# Shaping a helical minibinder against Centromere protein X

The starting design is a 75-residue minibinder with three helices, modelled against Centromere protein X from Pristionchus.

Target sequence: MTKTDPKLKAVLVKGLINNHRLKKGGNPVNLSQKTLALITALAEKLMKESIRRSIALCRQNGDTKVSLEHIQRVLPQIMLDFSV

Starting design: SPAYHLLRYIIYYLDKTLERLLEGGVSDESLEELMRRVEEAIAEYRRRRREIEGVDEEEEEEEEEEADKILREVQ

Structure prediction before any mutation:
């Protein structure tokens, strides 16, 4: 049986959101369990699509491994295409 | 790892999206609608890849499996 789909830990996502907001001088947000789960699922979907497009770019370029450069190239276009 | 850096970039973008939505009151319904729009955009992108680039089901499955391996690096 194949392993279940990989999932992000909601606590990790919450921590990263709050850390980012604190760095901007804002306050941490208190997100409901449902809201945090939705944000986490959205982040999972975006991560997976970004990685898939990076794999395609890597193969198109004849590269051997997906790198941060591939990810940085595809991510802005994904955010524009999906209005995120 | 590159997956962790990707997650940080995504959180940055999601926070900006949330700030924009907070002007109109972010809700679970608004996030569910955004998720549906993302899913529709992904499906359309993959349809175009099949039609224009000739990507077949086996190639898509290989991409999915490799992407899952990379995503697991964050866990």
């Amino acid at each position: 049986m194949t392993k279940t789909d990989p999932k992000l830990k909601a606590v990790l996502v919450k921590g990263l959101i709050n850390n980012h907001r604190l760095k901007k001088g804002g306050n941490p947000v208190n997100l409901s369990q449902k809201t945090l789960a939705l944000i986490t699922a959205l982040a999972e979907k975006l991560m997976k699509e970004s990685i898939r497009r990076s794999i395609a770019l890597c193969r198109q370029n004849g590269d051997t491994k997906v790198s941060l450069e591939h990810i940085q190239r595809v991510l802005p276009q994904i955010m524009l295409d999906f209005s995120v | 790892s590159p997956a962790y850096h990707l997650l940080r970039y995504i959180i940055y973008y999601l926070d900006k999206t949330l700030e924009r939505l907070l002007e109109g009151g972010v809700s679970d319904e608004s996030l569910e609608e955004l998720m549906r729009r993302v899913e529709e955009a992904i499906a359309e992108y993959r349809r175009r890849r099949r039609e224009i680039e000739g990507v077949d089901e086996e190639e898509e499955e290989e991409e999915e499996e490799e992407a899952d391996k990379i995503l697991r690096e964050v866990q």

Helix 1 lays Leu6, Leu7, Ile10, Ile11 and Leu14 on a hydrophobic target surface that includes Leu16, Leu46, Met47 and Ile51. Helix 2 runs from the target's Leu38 past Leu42 and Phe82 to Arg53. Acidic helix 3 pairs with the target's Lys48, Arg52 and Arg59, while its Ile70 and Leu71 rest on target Ile51.

All structures and binding effects here are model predictions, and experiments might show something different. Each round makes replacements in the template, the best design so far, and is compared with it.

## Helix 1 beside the target's His20

Round 1 tries Y12W, and predicted binding is about the same. The binder's tryptophan lies against target His20 just as the tyrosine did, so the larger ring seems to add little. The starting design remains the template.

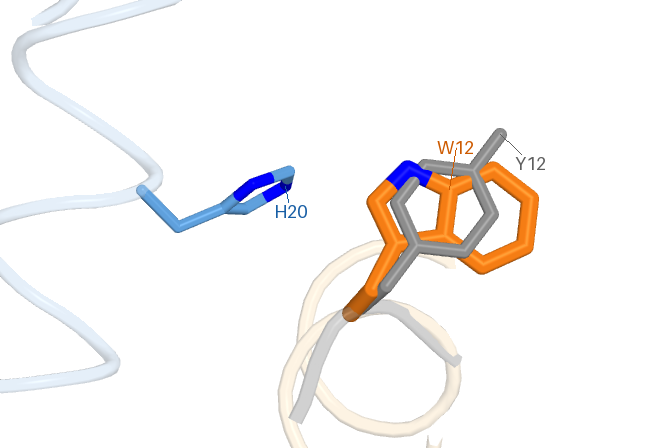
Y12W beside target His20, with the old side chain in gray, the new one in orange and target residues in blue. Throughout, dashed lines are the polar contacts of just the one model drawn; some don't hold up in repeat predictions, and the text doesn't count them.

In round 2, Y12P is predicted to strengthen binding. Proline still touches target His20, and its neighbors shift: binder Ile11 now reaches His20 too, Ile10 trades target Met47 for Met79, and Tyr13 takes over target Leu46 from Leu14. Proline lacks a backbone NH and often bends a helix, so it may work by reseating helix 1. Y12P enters the template.

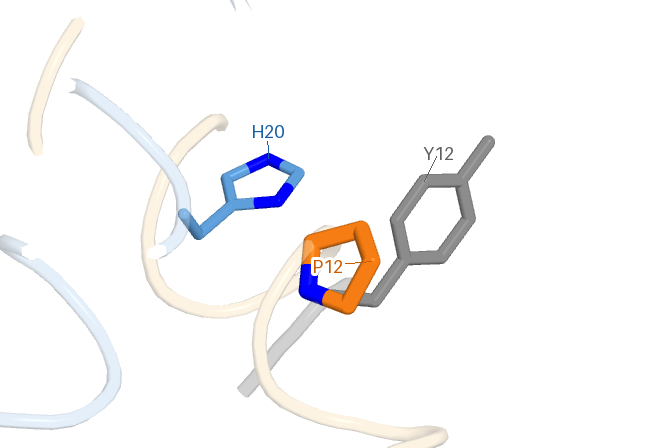
Y12P with target His20.

## The charged flanks and the binder's ends

Round 3 brings I42K/E60R/E65Q, and predicted binding is weaker. Binder Ile42 lay against target Glu49 and Phe82; lysine leaves both and sits near the like-charged Arg52. Binder Arg60 loses the glutamate's backbone hydrogen bond to that same arginine, while position 65 has no steady contact either way. Added positive charge plausibly suits this basic patch poorly. The template stays.

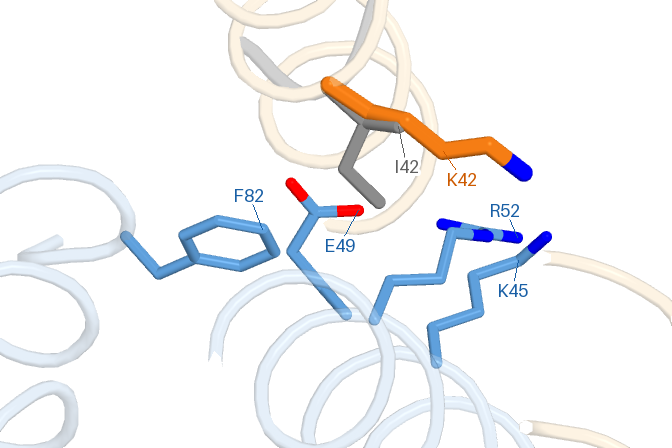
I42K with target Lys45, Glu49, Arg52 and Phe82.

D15H/M35L/E63W, in round 4, is predicted to weaken binding. Binder His15 hydrogen-bonds to target Arg21 but lacks the aspartate's salt bridges to Arg21 and Lys24. Binder Trp63 swaps a salt bridge with target Arg52 for contact with Ile55 and Ala56, and Leu35 adds target Leu38 to the methionine's partners. The new packing may not repay the lost charge pairs, and the set is dropped.

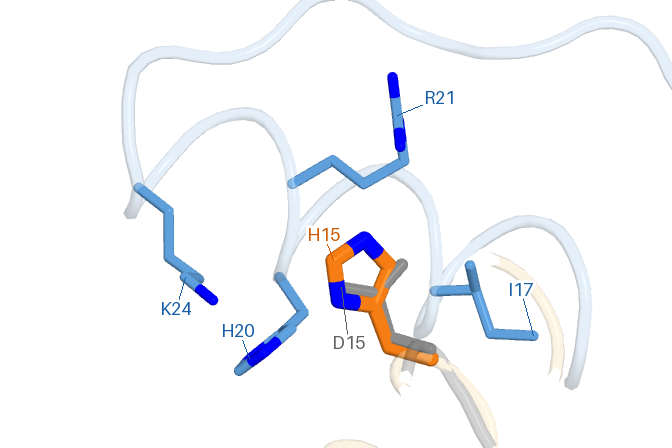
D15H with target Ile17, His20, Arg21 and Lys24.

With P2M/R37K/L71V in round 5, predicted binding is weaker. Binder Met2 settles on target Val66, Ser67 and Ile71, where proline made only glancing contact, and Lys37 gains target Val84. The shorter Val71 keeps target Pro6 and Met47 but no longer reaches Ile51. That gap could be the cost, though nothing separates it from the other changes. None is kept.

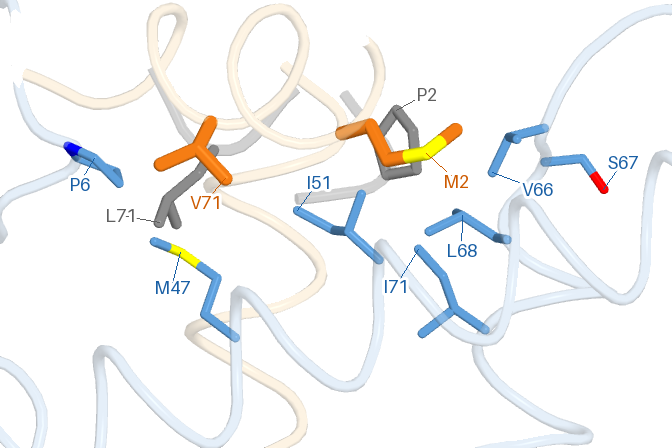
L71V and P2M with target Pro6, Met47, Ile51, Val66, Ser67 and Ile71.

## From the target's Leu42 to Arg53

Round 6 tests L14F/V38A/E39W, which is predicted to weaken binding greatly. Binder Phe14 keeps the leucine's contacts with target Ile39, Leu42 and Ala43 and adds Leu46. Binder Ala38 still touches target Phe82, and Trp39 still touches Lys45. These contacts do not explain so large a loss, although changing side-chain sizes between the helices might disturb their fit. The template is unchanged.

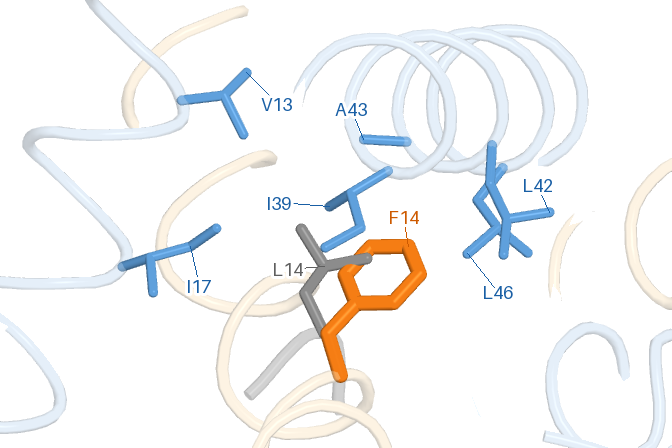
L14F with target Ile39, Leu42, Ala43 and Leu46.

Y45F, in round 7, leaves predicted binding about level. Either binder ring rests on target Arg53, suggesting that the tyrosine hydroxyl contributes little. The template keeps Tyr45.

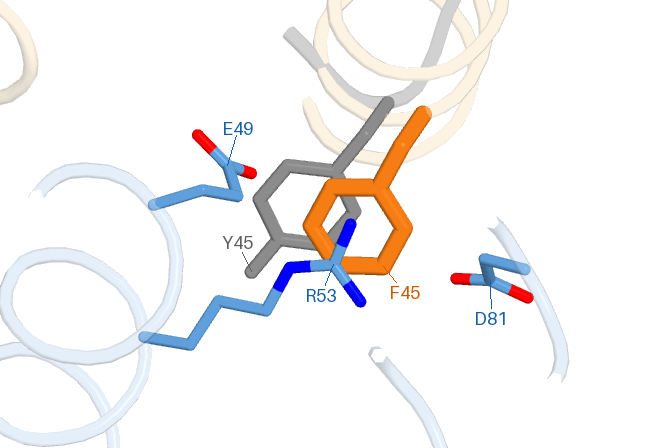
Y45F with target Glu49, Arg53 and Asp81.

## Polar contacts on helices 3 and 1

In round 8, P12W/E64M/D68E is predicted to weaken binding. Binder Met64 only grazes target Arg52, where glutamate formed salt bridges to both Lys48 and Arg52. Glu68 keeps target Pro6 but also loses its pairing with Lys48. Trp12 still meets target His20, yet it removes the proline favored in round 2. Both the reversal and the lost bridges probably matter, and the set is discarded.

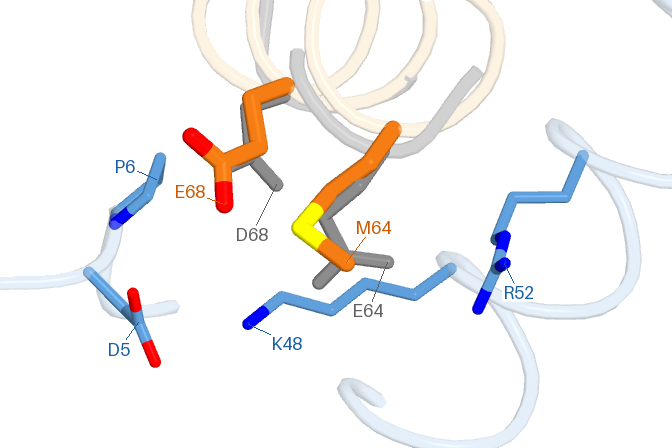
D68E and E64M with target Asp5, Pro6, Lys48 and Arg52.

Predicted binding is weaker with Y9M/Y13K/D15I in round 9. Binder Met9 loses the tyrosine's hydrogen bond to target Gln72 and only brushes Leu68 and Leu75. Lys13 keeps target Met79 but leaves Leu42 and Leu46, a greasy surface ill suited to a charge. Ile15 touches target Ile17 and His20 but, like histidine earlier, forms no salt bridges. Any of these losses could contribute; the template stands.

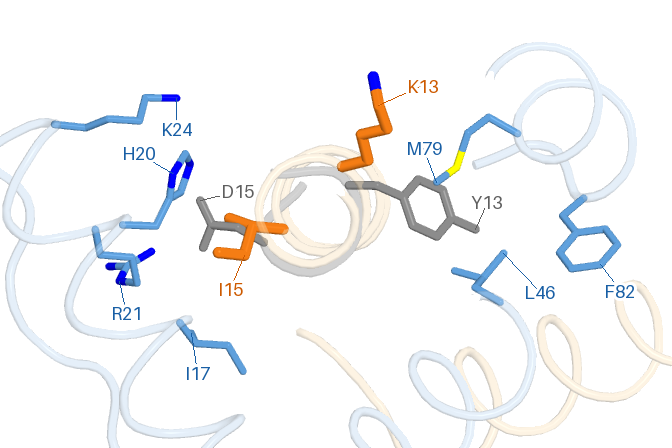
D15I and Y13K with target Ile17, His20, Arg21, Lys24, Leu46 and Met79.

## The rim along helices 2 and 3

Round 10 introduces D28N/I42F/R72D, with little change in predicted binding. Binder Asn28 keeps the hydrogen bond to target Thr35 but loses the salt bridge to Lys34. Phe42 stays on target Glu49 and exchanges Phe82 for Leu46 and Ile78. Asp72 pairs with target Lys7 in place of the arginine's contacts with Thr4 and Pro6. Gains and losses may cancel, and the set is not adopted.

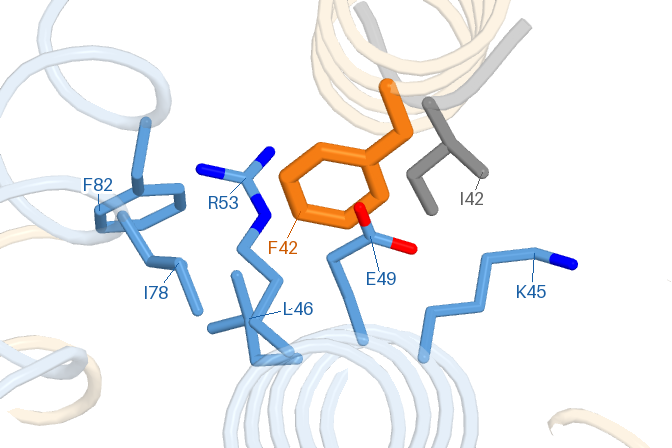
I42F with target Leu46, Glu49, Ile78 and Phe82.

For L22H/E66S/A67S in round 11, predicted binding is much the same. Binder position 22 hardly reaches the target with either residue. Ser66 gives up the salt bridge to target Arg59 and most contact with Ile55, while Ser67 keeps target Ile51 and adds Arg52. That bridge seems dispensable in this combination. The template is retained.

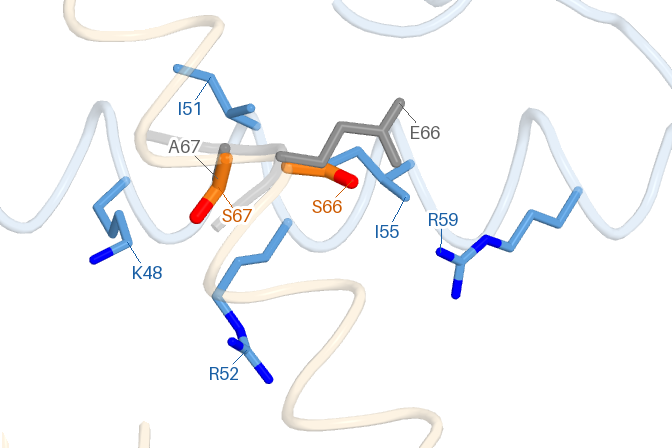
A67S and E66S with target Ile51, Arg52, Ile55 and Arg59.

## The target-facing sides of helices 1 and 2

A3V/I11W/Y45V, in round 12, is predicted to weaken binding sharply. Binder Trp11 keeps target Ile17 and His20 but shifts from Leu16 to Val13, and Pro12 loses His20. Val45 scarcely reaches target Arg53, on which the tyrosine rested. Position 3 only skims target Met47, before and after. Excess bulk at 11 and too little reach at 45 are both plausible causes. Nothing carries forward.

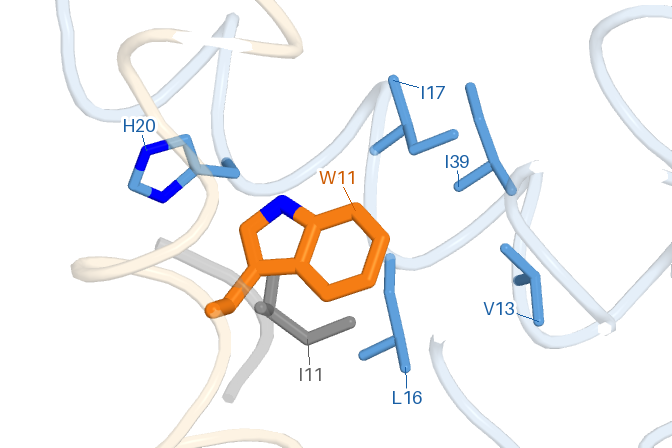
I11W with target Val13, Leu16, Ile17 and His20.

Round 13 applies Y9F/E32D/I42V, and predicted binding hardly moves. Binder Phe9 cannot hydrogen-bond to target Gln72 but still covers Gln72 and Leu75, which methionine failed to do firmly. The ring may therefore matter more than the hydroxyl. The shorter Asp32 loses target Lys34 and Leu38, while Val42 keeps isoleucine's partners, target Glu49 and Phe82. The template stays as it is.

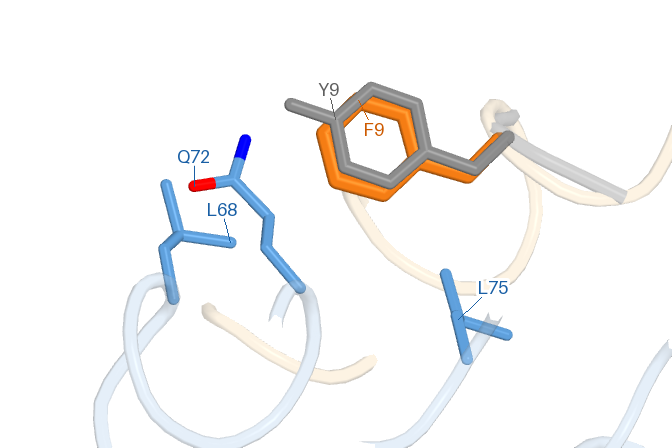
Y9F with target Leu68, Gln72 and Leu75.

In round 14, K16E/S27P/Y45R is predicted to strengthen binding. Binder Arg45 lies along target Arg53 as the tyrosine did and, despite their like charges, adds a salt bridge to target Glu49. Glu16, like the lysine, has no steady target contact, and Pro27 just brushes target Thr35. Elsewhere, binder Tyr13 gains a hydrogen bond to the backbone of target Phe82. The new bridge is an appealing explanation, but it is not tested alone. All three replacements join the template.

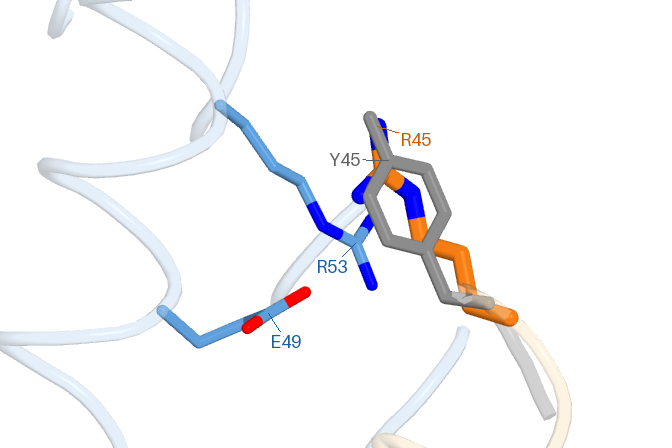
Y45R with target Glu49 and Arg53.

## Around the target's Met47 and Leu75

Predicted binding is far weaker with L6Y/Y13M/L31F in round 15. Binder Tyr6 gains a hydrogen bond to target Ser54 but loses Leu75. Met13 keeps target Met79 and reaches Val84, while giving up Leu46 and the hydrogen bond to the Phe82 backbone. Phe31 spreads from target Leu38 onto Thr35, Ile39 and Leu42. The added contacts may not offset those lost by helix 1, and the set is rejected.

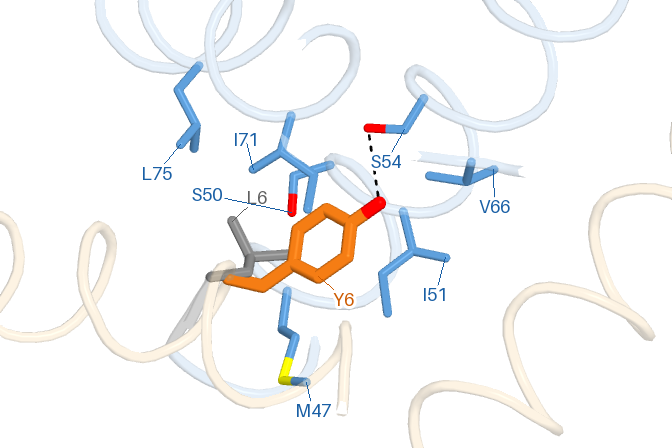
L6Y with target Met47, Ser50, Ile51, Ser54, Ile71 and Leu75.

Round 16 makes L6M/R72K/Q75K, which is predicted to weaken binding. Binder Met6 keeps most of leucine's partners but, like tyrosine, misses target Leu75. Lys72 touches target Pro6 as arginine did, and position 75 remains peripheral. Leucine's branched shape may fit this pocket best, though neither alternative is tested alone. The template keeps Leu6.

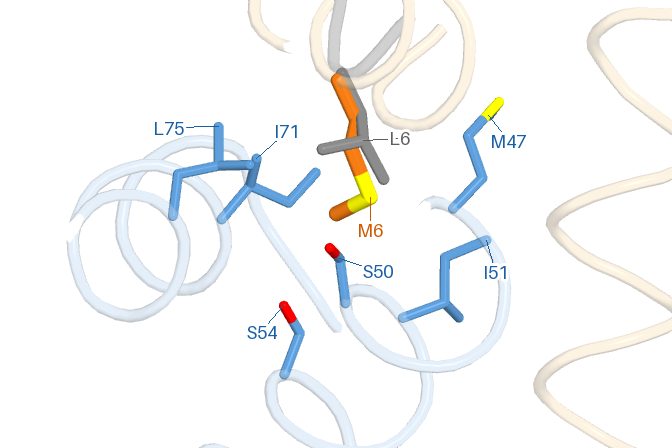
L6M with target Met47, Ser50, Ile51, Ile71 and Leu75.

With I10L/I42A/R46L in round 17, predicted binding is stronger. Binder Leu10 keeps target Leu46 and Met47 and adds Leu75. Ala42 largely withdraws from the target, releasing Lys45 and Phe82. Leu46 on the binder makes no steady contact, but it removes an arginine that sat against target Arg52. Better hydrophobic fit and reduced repulsion could both help. This design becomes the template.

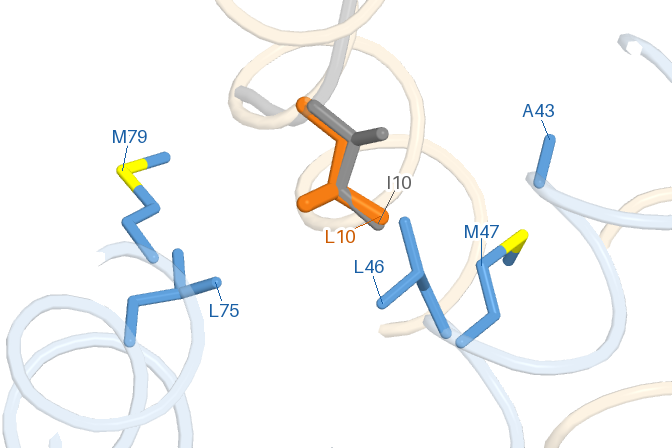
I10L with target Leu46, Met47 and Leu75.

## The target's C-terminal end and its neighbors

H5I/V38W/R72Y, in round 18, is predicted to weaken binding greatly. Binder Ile5 loses the histidine's contact with target Leu68, and position 72 remains marginal. Trp38 leaves target Lys45 and Leu46 for Leu42 and hydrogen-bonds to the Phe82 backbone, while binder Tyr13 loses its hold on Phe82. The large ring may displace a useful neighbor. The template is unaltered.

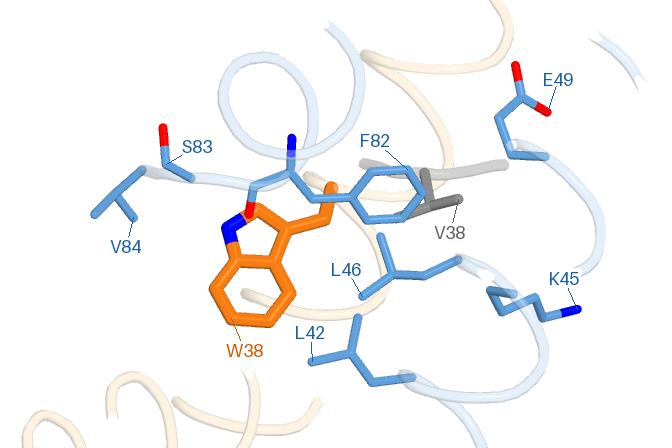
V38W with target Leu42, Lys45, Leu46 and Phe82.

Round 19 tries L18M/R45I/E66D, and predicted binding is far weaker. Binder Met18 adds target Val29 to Leu31, and Asp66 keeps the salt bridge to target Arg59 but loses Ile55. Ile45 still touches target Arg53 and gains Asp81 and Phe82, while binder Tyr13 again loses Phe82. As with valine earlier, a short, branched side chain at 45 may fit poorly, though the other replacements cloud the comparison. The set is dropped.

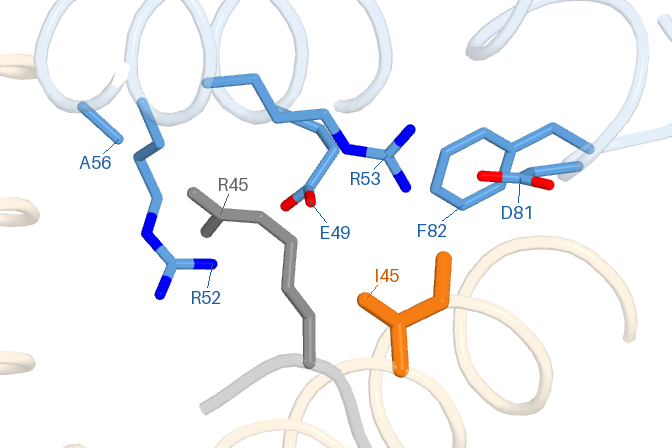
R45I with target Arg53, Asp81 and Phe82.

## The complete interface

The best design is the template from round 17, carrying I10L/Y12P/K16E/S27P/I42A/Y45R/R46L. Its modelled interface is confident, and its predicted binding is far stronger than that of the starting design.

Final design: SPAYHLLRYLIPYLDETLERLLEGGVPDESLEELMRRVEEAAAERLRRRREIEGVDEEEEEEEEEEADKILREVQ

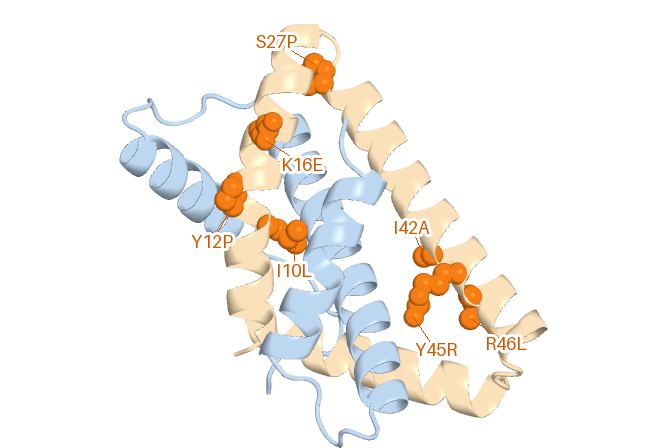
The whole final complex, with the target in pale blue, the binder in pale orange and side chains that differ from the start as orange spheres.

## What this target wants

The predictions favor medium-sized aliphatic side chains on the target's hydrophobic face: binder Leu6 and Leu10 near target Met47 and Leu75, Ile11 on Leu16 and Ile17, Leu14 on Leu42 and Ala43, Val38 on Phe82, and Leu71 on Ile51. They also favor a ring at binder position 9 and Tyr13 against target Leu46 and Phe82. Only the proline at 12 is shown alone to improve predicted binding; the other preferences are inferred from combinations.

Around that core, the predictions favor acidic binder residues facing basic target ones, notably Asp15 toward Arg21 and Lys24, and Glu63, Glu64 and Asp68 toward Lys48, Arg52 and Arg59. Binder position 45 seems to need a long or aromatic side chain lying along target Arg53, with arginine in the best design. Position 42 accepts nonpolar residues of various sizes.

The predictions argue against large aromatics at binder positions 6, 11, 14 and 38, against shrinking Val38 or Leu71, and against valine or isoleucine at 45. They also disfavor positive charge at 42 or 46, beside target Arg52, and trading the main salt bridges for extra nonpolar contact.